Side-chain substitutions in a nanobody designed against thiamine phosphate synthase

The target is thiamine phosphate synthase from Akkermansia muciniphila.

Target sequence: MNIGADGVHLGQDDGDLASVRGLLGKDAVIGRSTHSPEQALGACGEQADYIGFGPLFPTGTKPGRQAIGLEDIASVQQQLPENFPVFCIGGINGNTLPSVLEAGANRVVIVSWLLTHPDITGTVRTLRKELGEA

Starting nanobody, numbered sequentially along the chain: QVQLQESGGGLVQAGGSLRLSCAASGRTFGIAAMGWFRQAPGTEREFVAAIELFEDSLYYADSVKGRFTISIDKAKNTVYLQMNSLKPEDTAVYYCAALQITLGGSLTDYWGQGTQVTVSS

The predicted pose of the binder on its target:
Amino acid sequence: MNIGADGVHLGQDDGDLASVRGLLGKDAVIGRSTHSPEQALGACGEQADYIGFGPLFPTGTKPGRQAIGLEDIASVQQQLPENFPVFCIGGINGNTLPSVLEAGANRVVIVSWLLTHPDITGTVRTLRKELGEA
Amino acid sequence: QVQLQESGGGLVQAGGSLRLSCAASGRTFGIAAMGWFRQAPGTEREFVAAIELFEDSLYYADSVKGRFTISIDKAKNTVYLQMNSLKPEDTAVYYCAALQITLGGSLTDYWGQGTQVTVSS
């Protein structure tokens, strides 16, 4: 049975993680978007393999989800198992990155900066790994 | 492991429109973002637009805001770039890019081969 490499990413409205796990099997990689400490801890308790945590700042040119800010990053990471992948996401760029790192983020997704400055992409990824994998 | 195939480029007069497509195939779980860069001869590759896929957040370069619209068909794993009010300075090879979260919490990027857009004056 060759389904162990498959995976899916779930938003809060995409159904029960345990039900999806039942369909895909124990080896599937399942992630979930989370927007509060309660959702983050809940997703880990549902055995998500990773979570997104955000959006930290307002993003995009059309209306989106309310930004959640920086105040909960450290406490969420501390309450979750060591090395549980928490990807801070949403509005992170060269201007906002220092404040996200100061707030204690171990892993960040930098969509616009990463895609805007490809010759510095390796440097940003290295900094995240050094901060997020301790 | 992710393959990106762009299409929809071509020759168009200034003021015209084009729609680019980028289909993702292969092991596509965990894609956190997809978007577009462009490169004209003798210049650095530059960001055009992207969508972050967990919350569908949209990002645009200032030079294209109000003229270009990025969208996605998640059922087809296909991202689109609707380009309106095209100018000669939009002439470039347009590249699709994707950012994937892999098992173990790493990030990996993937790039398409590019599609030519030429805007005549």
């Amino acid at each position: 049975m060759n389904i162990g490499a498959d995976g899916v990413h779930l938003g809060q409205d995409d159904g029960d993680l345990a039900s999806v796990r039942g369909l895909l099997g124990k080896d599937a990689v399942i992630g979930r978007s989370t927007h509060s400490p309660e959702q983050a801890l809940g997703a880990c308790g549902e055995q998500a393999d990773y979570i997104g945590f955000g959006p930290l700042f307002p993003t995009g040119t059309k209306p989106g989800r309310q930004a959640i800010g920086l105040e909960d990053i450290a406490s969420v990471q501390q309450q979750l198992p060591e090395n549980f992948p928490v990807f801070c996401i949403g509005g992170i760029n060269g201007n906002t990155l220092p404040s996200v790192l100061e707030a204690g983020a171990n892993r960040v997704v930098i969509v616009s900066w990463l895609l805007t400055h490809p010759d510095i992409t390796g440097t940003v990824r290295t900094l995240r790994k050094e901060l997020g994998e301790a | 492991q992710v393959q990106l195939q762009e299409s929809g480029g071509g020759l168009v007069q200034a003021g015209g429109s084009l729609r680019l497509s980028c289909a993702a195939s292969g092991r596509t779980f965990g894609i956190a973002a997809m978007g577009w860069f462009r490169q004209a001869p003798g210049t650095e590759r530059e960001f055009v637009a992207a969508i972050e896929l967990f919350e569908d957040s949209l990002y645009y370069a200032d030079s294209v805001k109000g003229r270009f619209t990025i969208s996605i068909d998640k059922a087809k794993n296909t991202v689109y770039l609707q380009m309106n009010s095209l100018k000669p300075e939009d002439t470039a090879v347009y590249y699709c890019a994707a950012l994937q979260i892999t098992l173990g919490g790493s990030l990996t990027d993937y790039w398409g081969q590019g599609t030519q857009v030429t805007v005549s004056s």

Every structure and binding effect described here is predicted by computation rather than measured.

The binder bearing R27D and E52R is predicted to engage the target far less tightly than the reference, the best design so far, which here is the starting nanobody. In the reference, binder R27 has no stable contact, while E52 in CDR2 rests against target I89 and V111. The mutant cannot be docked with confidence. A longer, oppositely charged side chain may fit poorly at 52, but the two effects cannot be separated.

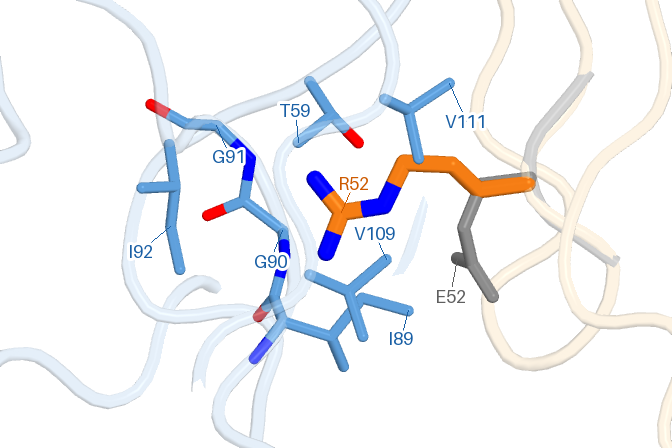
E52R overlaid on the reference pose near target I89 and V111, with the old side chain gray, the new one orange and target residues blue. In every panel, a dashed line is a polar contact in that particular model; the text counts only contacts that most of the models share.

S57V, in CDR2, seems not to matter for predicted binding. Serine hydrogen-bonds to target T59, whereas valine, lacking a hydroxyl, simply lies against T59 and T61. The pose shifts and the salt bridge from binder D109 to target R125 disappears, suggesting that neither polar interaction is essential.

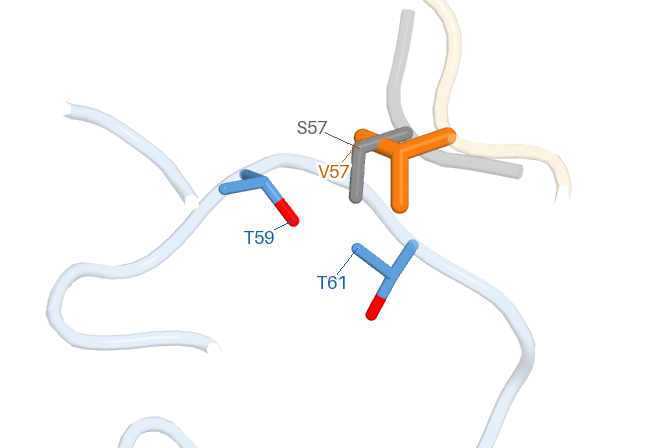
S57V beside target T59 and T61.

Once F54S and L103D are in the sequence, predicted affinity is much lower. In the reference, binder F54 (CDR2) covers target H9 and I89, and L103 (CDR3) meets target V29. No reliable pose emerges for the mutant. Both substitutions replace a hydrophobic contact with a small polar or charged group, and either could be responsible.

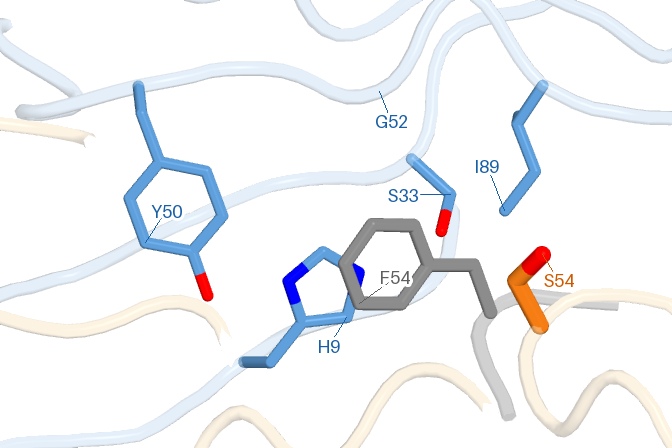
F54S near target H9, Y50 and I89.

The computed affinity of the S57N mutant, set against the reference, comes out even. Asparagine preserves both the hydrogen bond and the packing with target T59. Backbone hydrogen bonds appear from binder F54 to target S33 and from binder E55 to target K62, while the D109 salt bridge is lost.

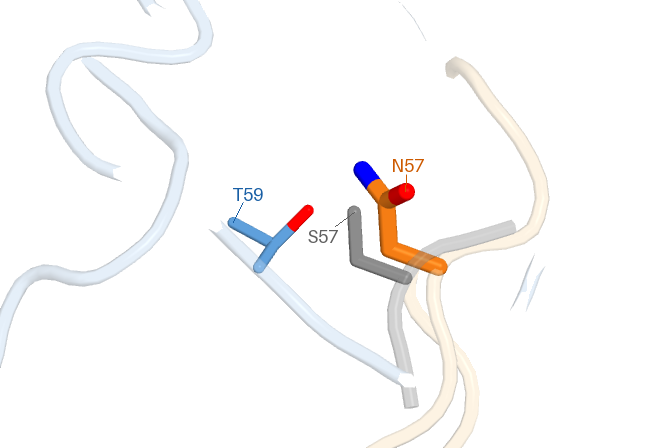
S57N beside target T59.

For L103I with L107M, both in CDR3, the prediction is a probable wash. Isoleucine takes over leucine's contact with target V29, and methionine retains target F87 but gives up V109. Both side chains remain aliphatic and similar in size, which may explain the tolerance.

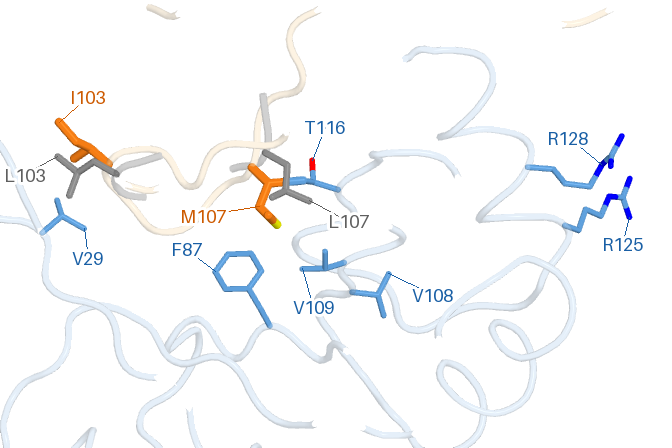
L103I and L107M with target V29, F87 and V109.

F54N with D109M is predicted to impair binding severely. No dependable pose is found, so the reference contacts of binder F54 with target H9 and I89, and of binder D109 with target R125, have no clear successors. Since earlier mutants lose that salt bridge without penalty, removal of the aromatic ring is the likelier cause, although it is not tested alone.

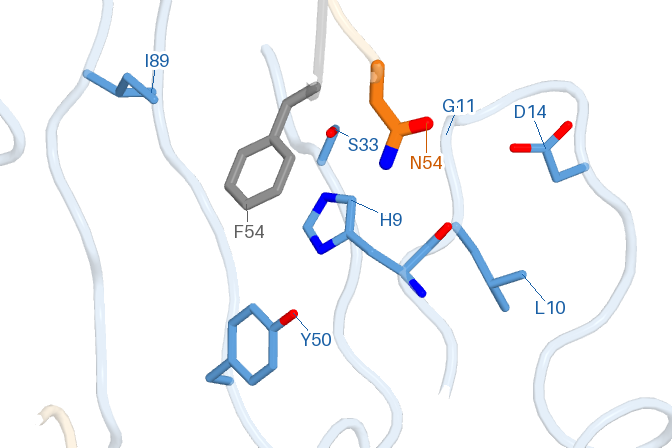
F54N near target H9, S33, Y50 and I89.

The binder bearing D56S and Y59S, both in CDR2, is expected to engage the target about as tightly as the reference does. Position 56 only grazes the target with either side chain. Binder Y59 hydrogen-bonds to the backbone of target G91 and lies against V111 and S112, whereas serine makes no lasting contact. New packing of binder F47 on target S112 and binder L99 on target V111 may compensate.

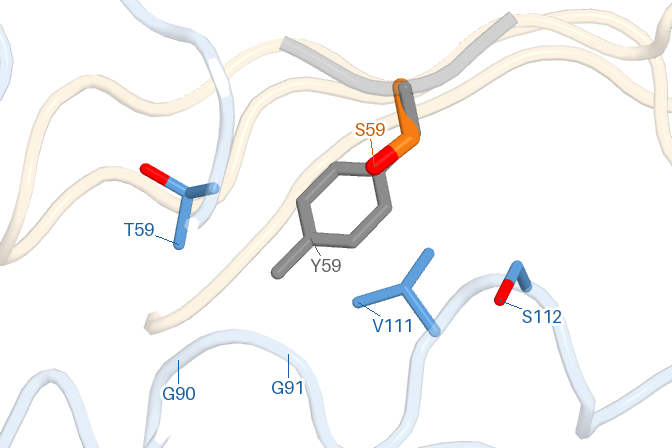
Y59S near target G91, V111 and S112.

I101W with T108Y, both in CDR3, seems to hurt predicted binding. Tryptophan meets target Y50 and F87 as isoleucine does, and binder position 108 has no persistent contact in either form. The pose moves, however: binder L103 gains target P85 and R107, but binder L107 leaves target F87 and S57 loses its hydrogen bond. The bulky indole may be displacing its neighbours.

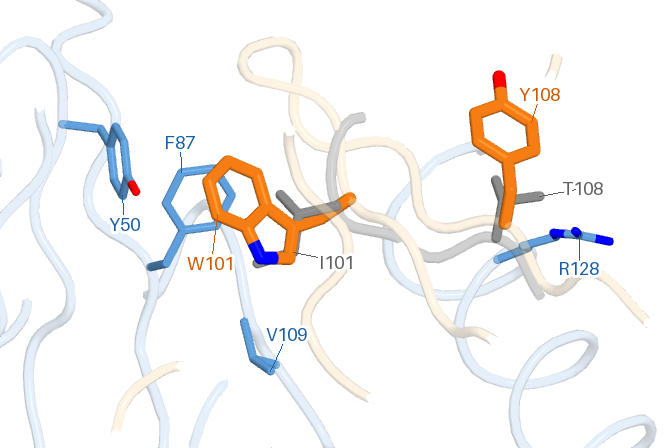
I101W and T108Y near target Y50 and F87, with the reference binder overlaid on the new pose.

Once I101L and L107F are in the sequence, modelled affinity is lower. Each CDR3 position loses a partner: binder 101 keeps target F87 but not Y50, and binder 107 keeps target V109 but not F87. The pose shifts, and binder A33 and Y59 no longer pack against target V111. Hydrophobicity is preserved, so shape is the more plausible problem.

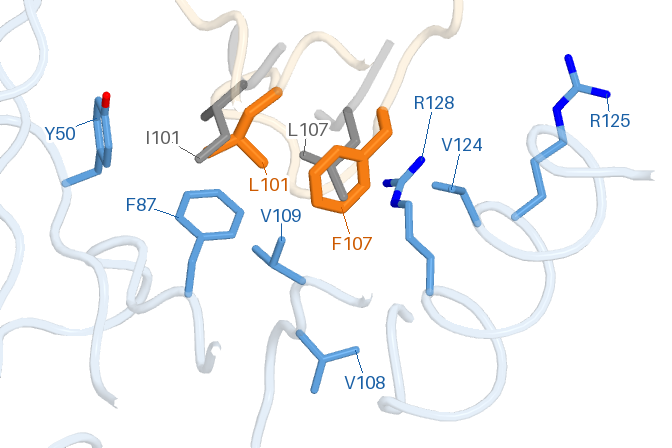
I101L and L107F with target Y50, F87 and V109.

The predicted affinity of the mutant with L58P and I101L comes out behind that of the reference. Binder position 58 in CDR2 only brushes the target loop around T61 before and after, and L101 retains both target Y50 and F87. Binder E52 loses target V111, but the contacts offer little explanation. Proline may strain CDR2, or position 101 may prefer isoleucine's branching.

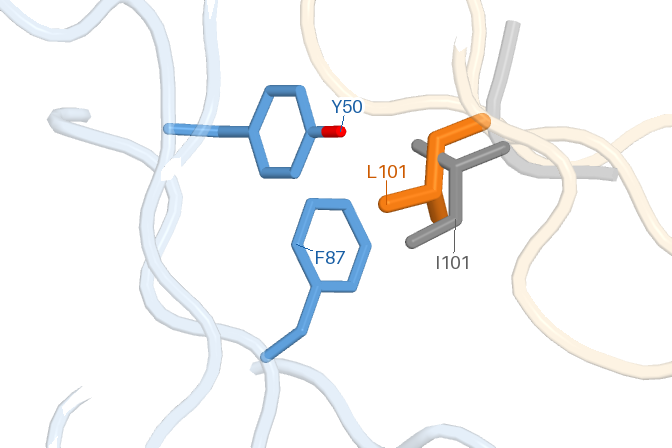
I101L beside target Y50 and F87.

For G30L with F54W, the prediction is a probable improvement in binding. In CDR1, glycine scarcely reaches target Y50, whereas leucine packs against it. Tryptophan keeps phenylalanine's contacts with target H9 and I89, adds Y50, G52 and F87, and forms a backbone hydrogen bond to target S33. Both appear to cover more of a largely nonpolar surface on the target's strands, so the credit cannot be divided. The gain comes despite loss of the D109 salt bridge, and this mutant becomes the reference.

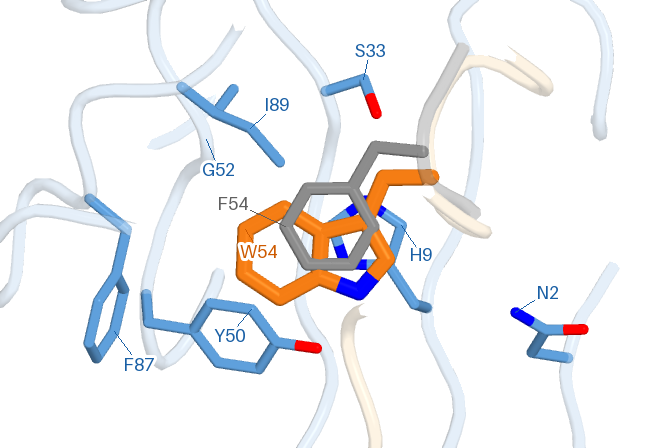
F54W among target H9, S33, Y50, G52, F87 and I89.

G105Y, in CDR3, is predicted to improve binding. Glycine makes only glancing contact with target F87 and R107. Tyrosine spreads across target V29, D49, Y50, P85 and F87, with a backbone hydrogen bond to R107. Binder L107 also packs against target F87 and V109, although L103 leaves target Y50. The ring seems to fill space that glycine leaves empty, and Y105 joins the reference.

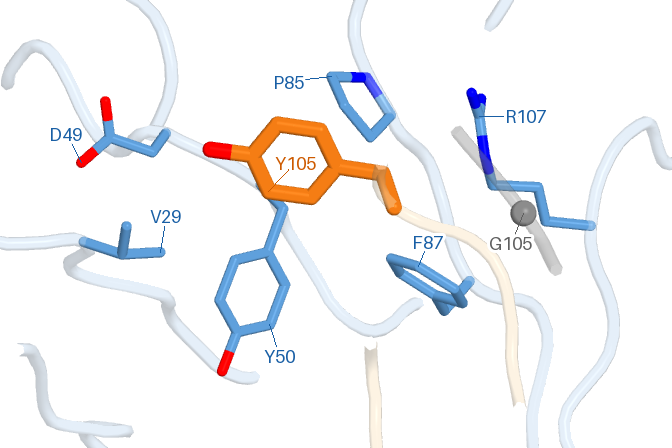
G105Y among target V29, D49, Y50, P85, F87 and R107, with the preceding reference overlaid on the new pose.

The binder bearing S57D is predicted to engage the target about as tightly as the reference does. Aspartate keeps the hydrogen bond to target T59 and adds packing against it, while the pose shifts. As with valine and asparagine, this position seems to have little influence, and serine stays.

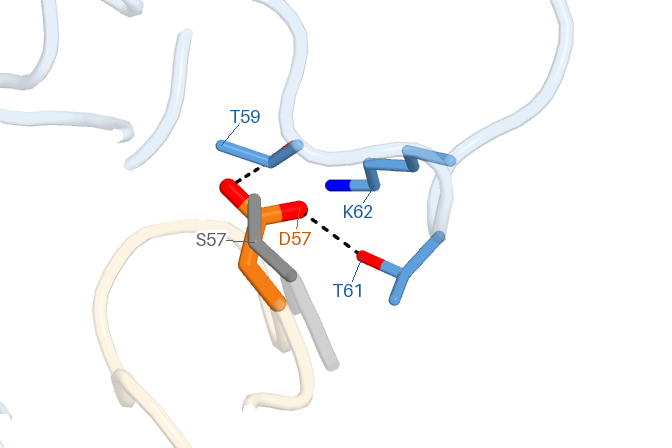
S57D near target T59, T61 and K62.

A32V in CDR1 with S106R in CDR3 seems to help predicted binding. Valine lightly touches target I89 and V109, where alanine grazes only V109, and position 106 has no steady partner as serine or arginine. These contacts do not explain the gain. It may be indirect, since binder L30 now reaches target G7 and W54 gains a hydrogen bond to target H9. Both substitutions enter the reference.

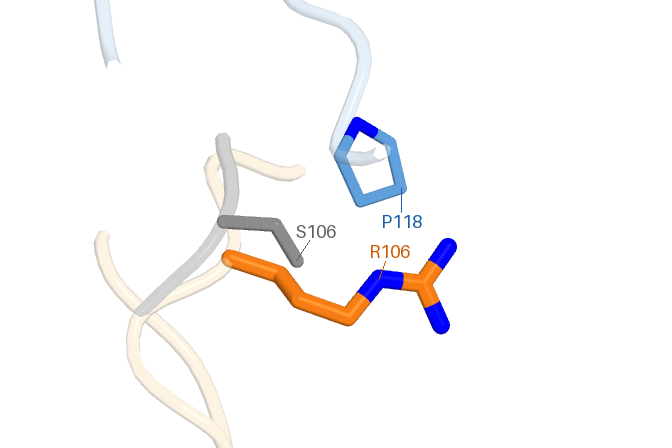
S106R with target P118.

Once L107F is in the sequence, expected affinity is much lower. Phenylalanine keeps leucine's contacts with target F87 and V109 and adds V108. Elsewhere, however, binder L30 loses target G7 and V8, and binder I101 loses target Y50. The rigid ring may disturb the surrounding packing, which agrees with its earlier decline alongside I101L and with the tolerance of flexible methionine.

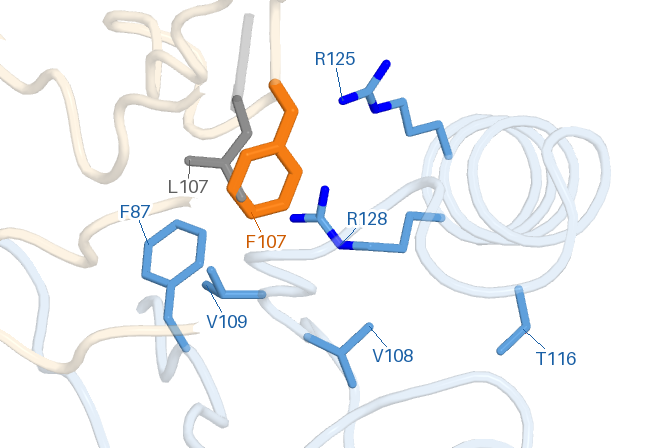
L107F beside target F87, V108 and V109.

The best design carries G30L, A32V, F54W, G105Y and S106R. It is predicted to bind far better than the starting nanobody, with a confidently modelled interface.

Final sequence: QVQLQESGGGLVQAGGSLRLSCAASGRTFLIVAMGWFRQAPGTEREFVAAIELWEDSLYYADSVKGRFTISIDKAKNTVYLQMNSLKPEDTAVYYCAALQITLGYRLTDYWGQGTQVTVSS

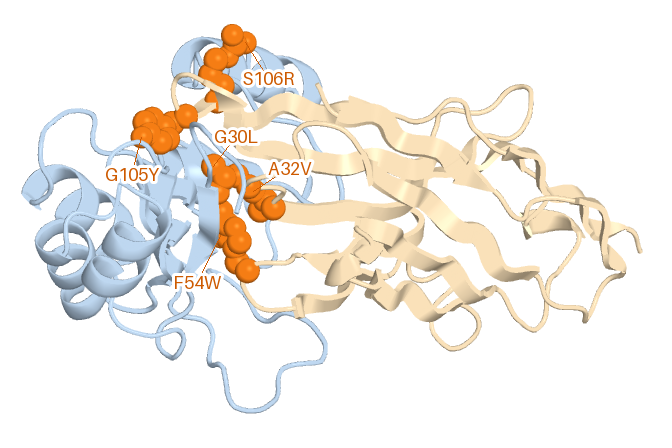
The final complex, with the target pale blue, the binder pale orange and the substituted side chains as orange spheres.

Against this target, the predictions favor close hydrophobic coverage of the surface around Y50, F87 and I89. On the binder, this means large aromatics at 54 and 105, leucine at 30, isoleucine at 101 and an aliphatic residue such as leucine at 107. Only for 105 and 107 does the evidence include single substitutions, and V32 and R106 are favored only as a pair. Binder position 57 accepts several small side chains, while Y59 and the D109 salt bridge appear dispensable. The predictions clearly disfavor phenylalanine at 107. Small polar residues at 54, leucine or tryptophan at 101, arginine at 52, proline at 58 and aspartate at 103 also look best avoided, although each is seen only alongside another substitution.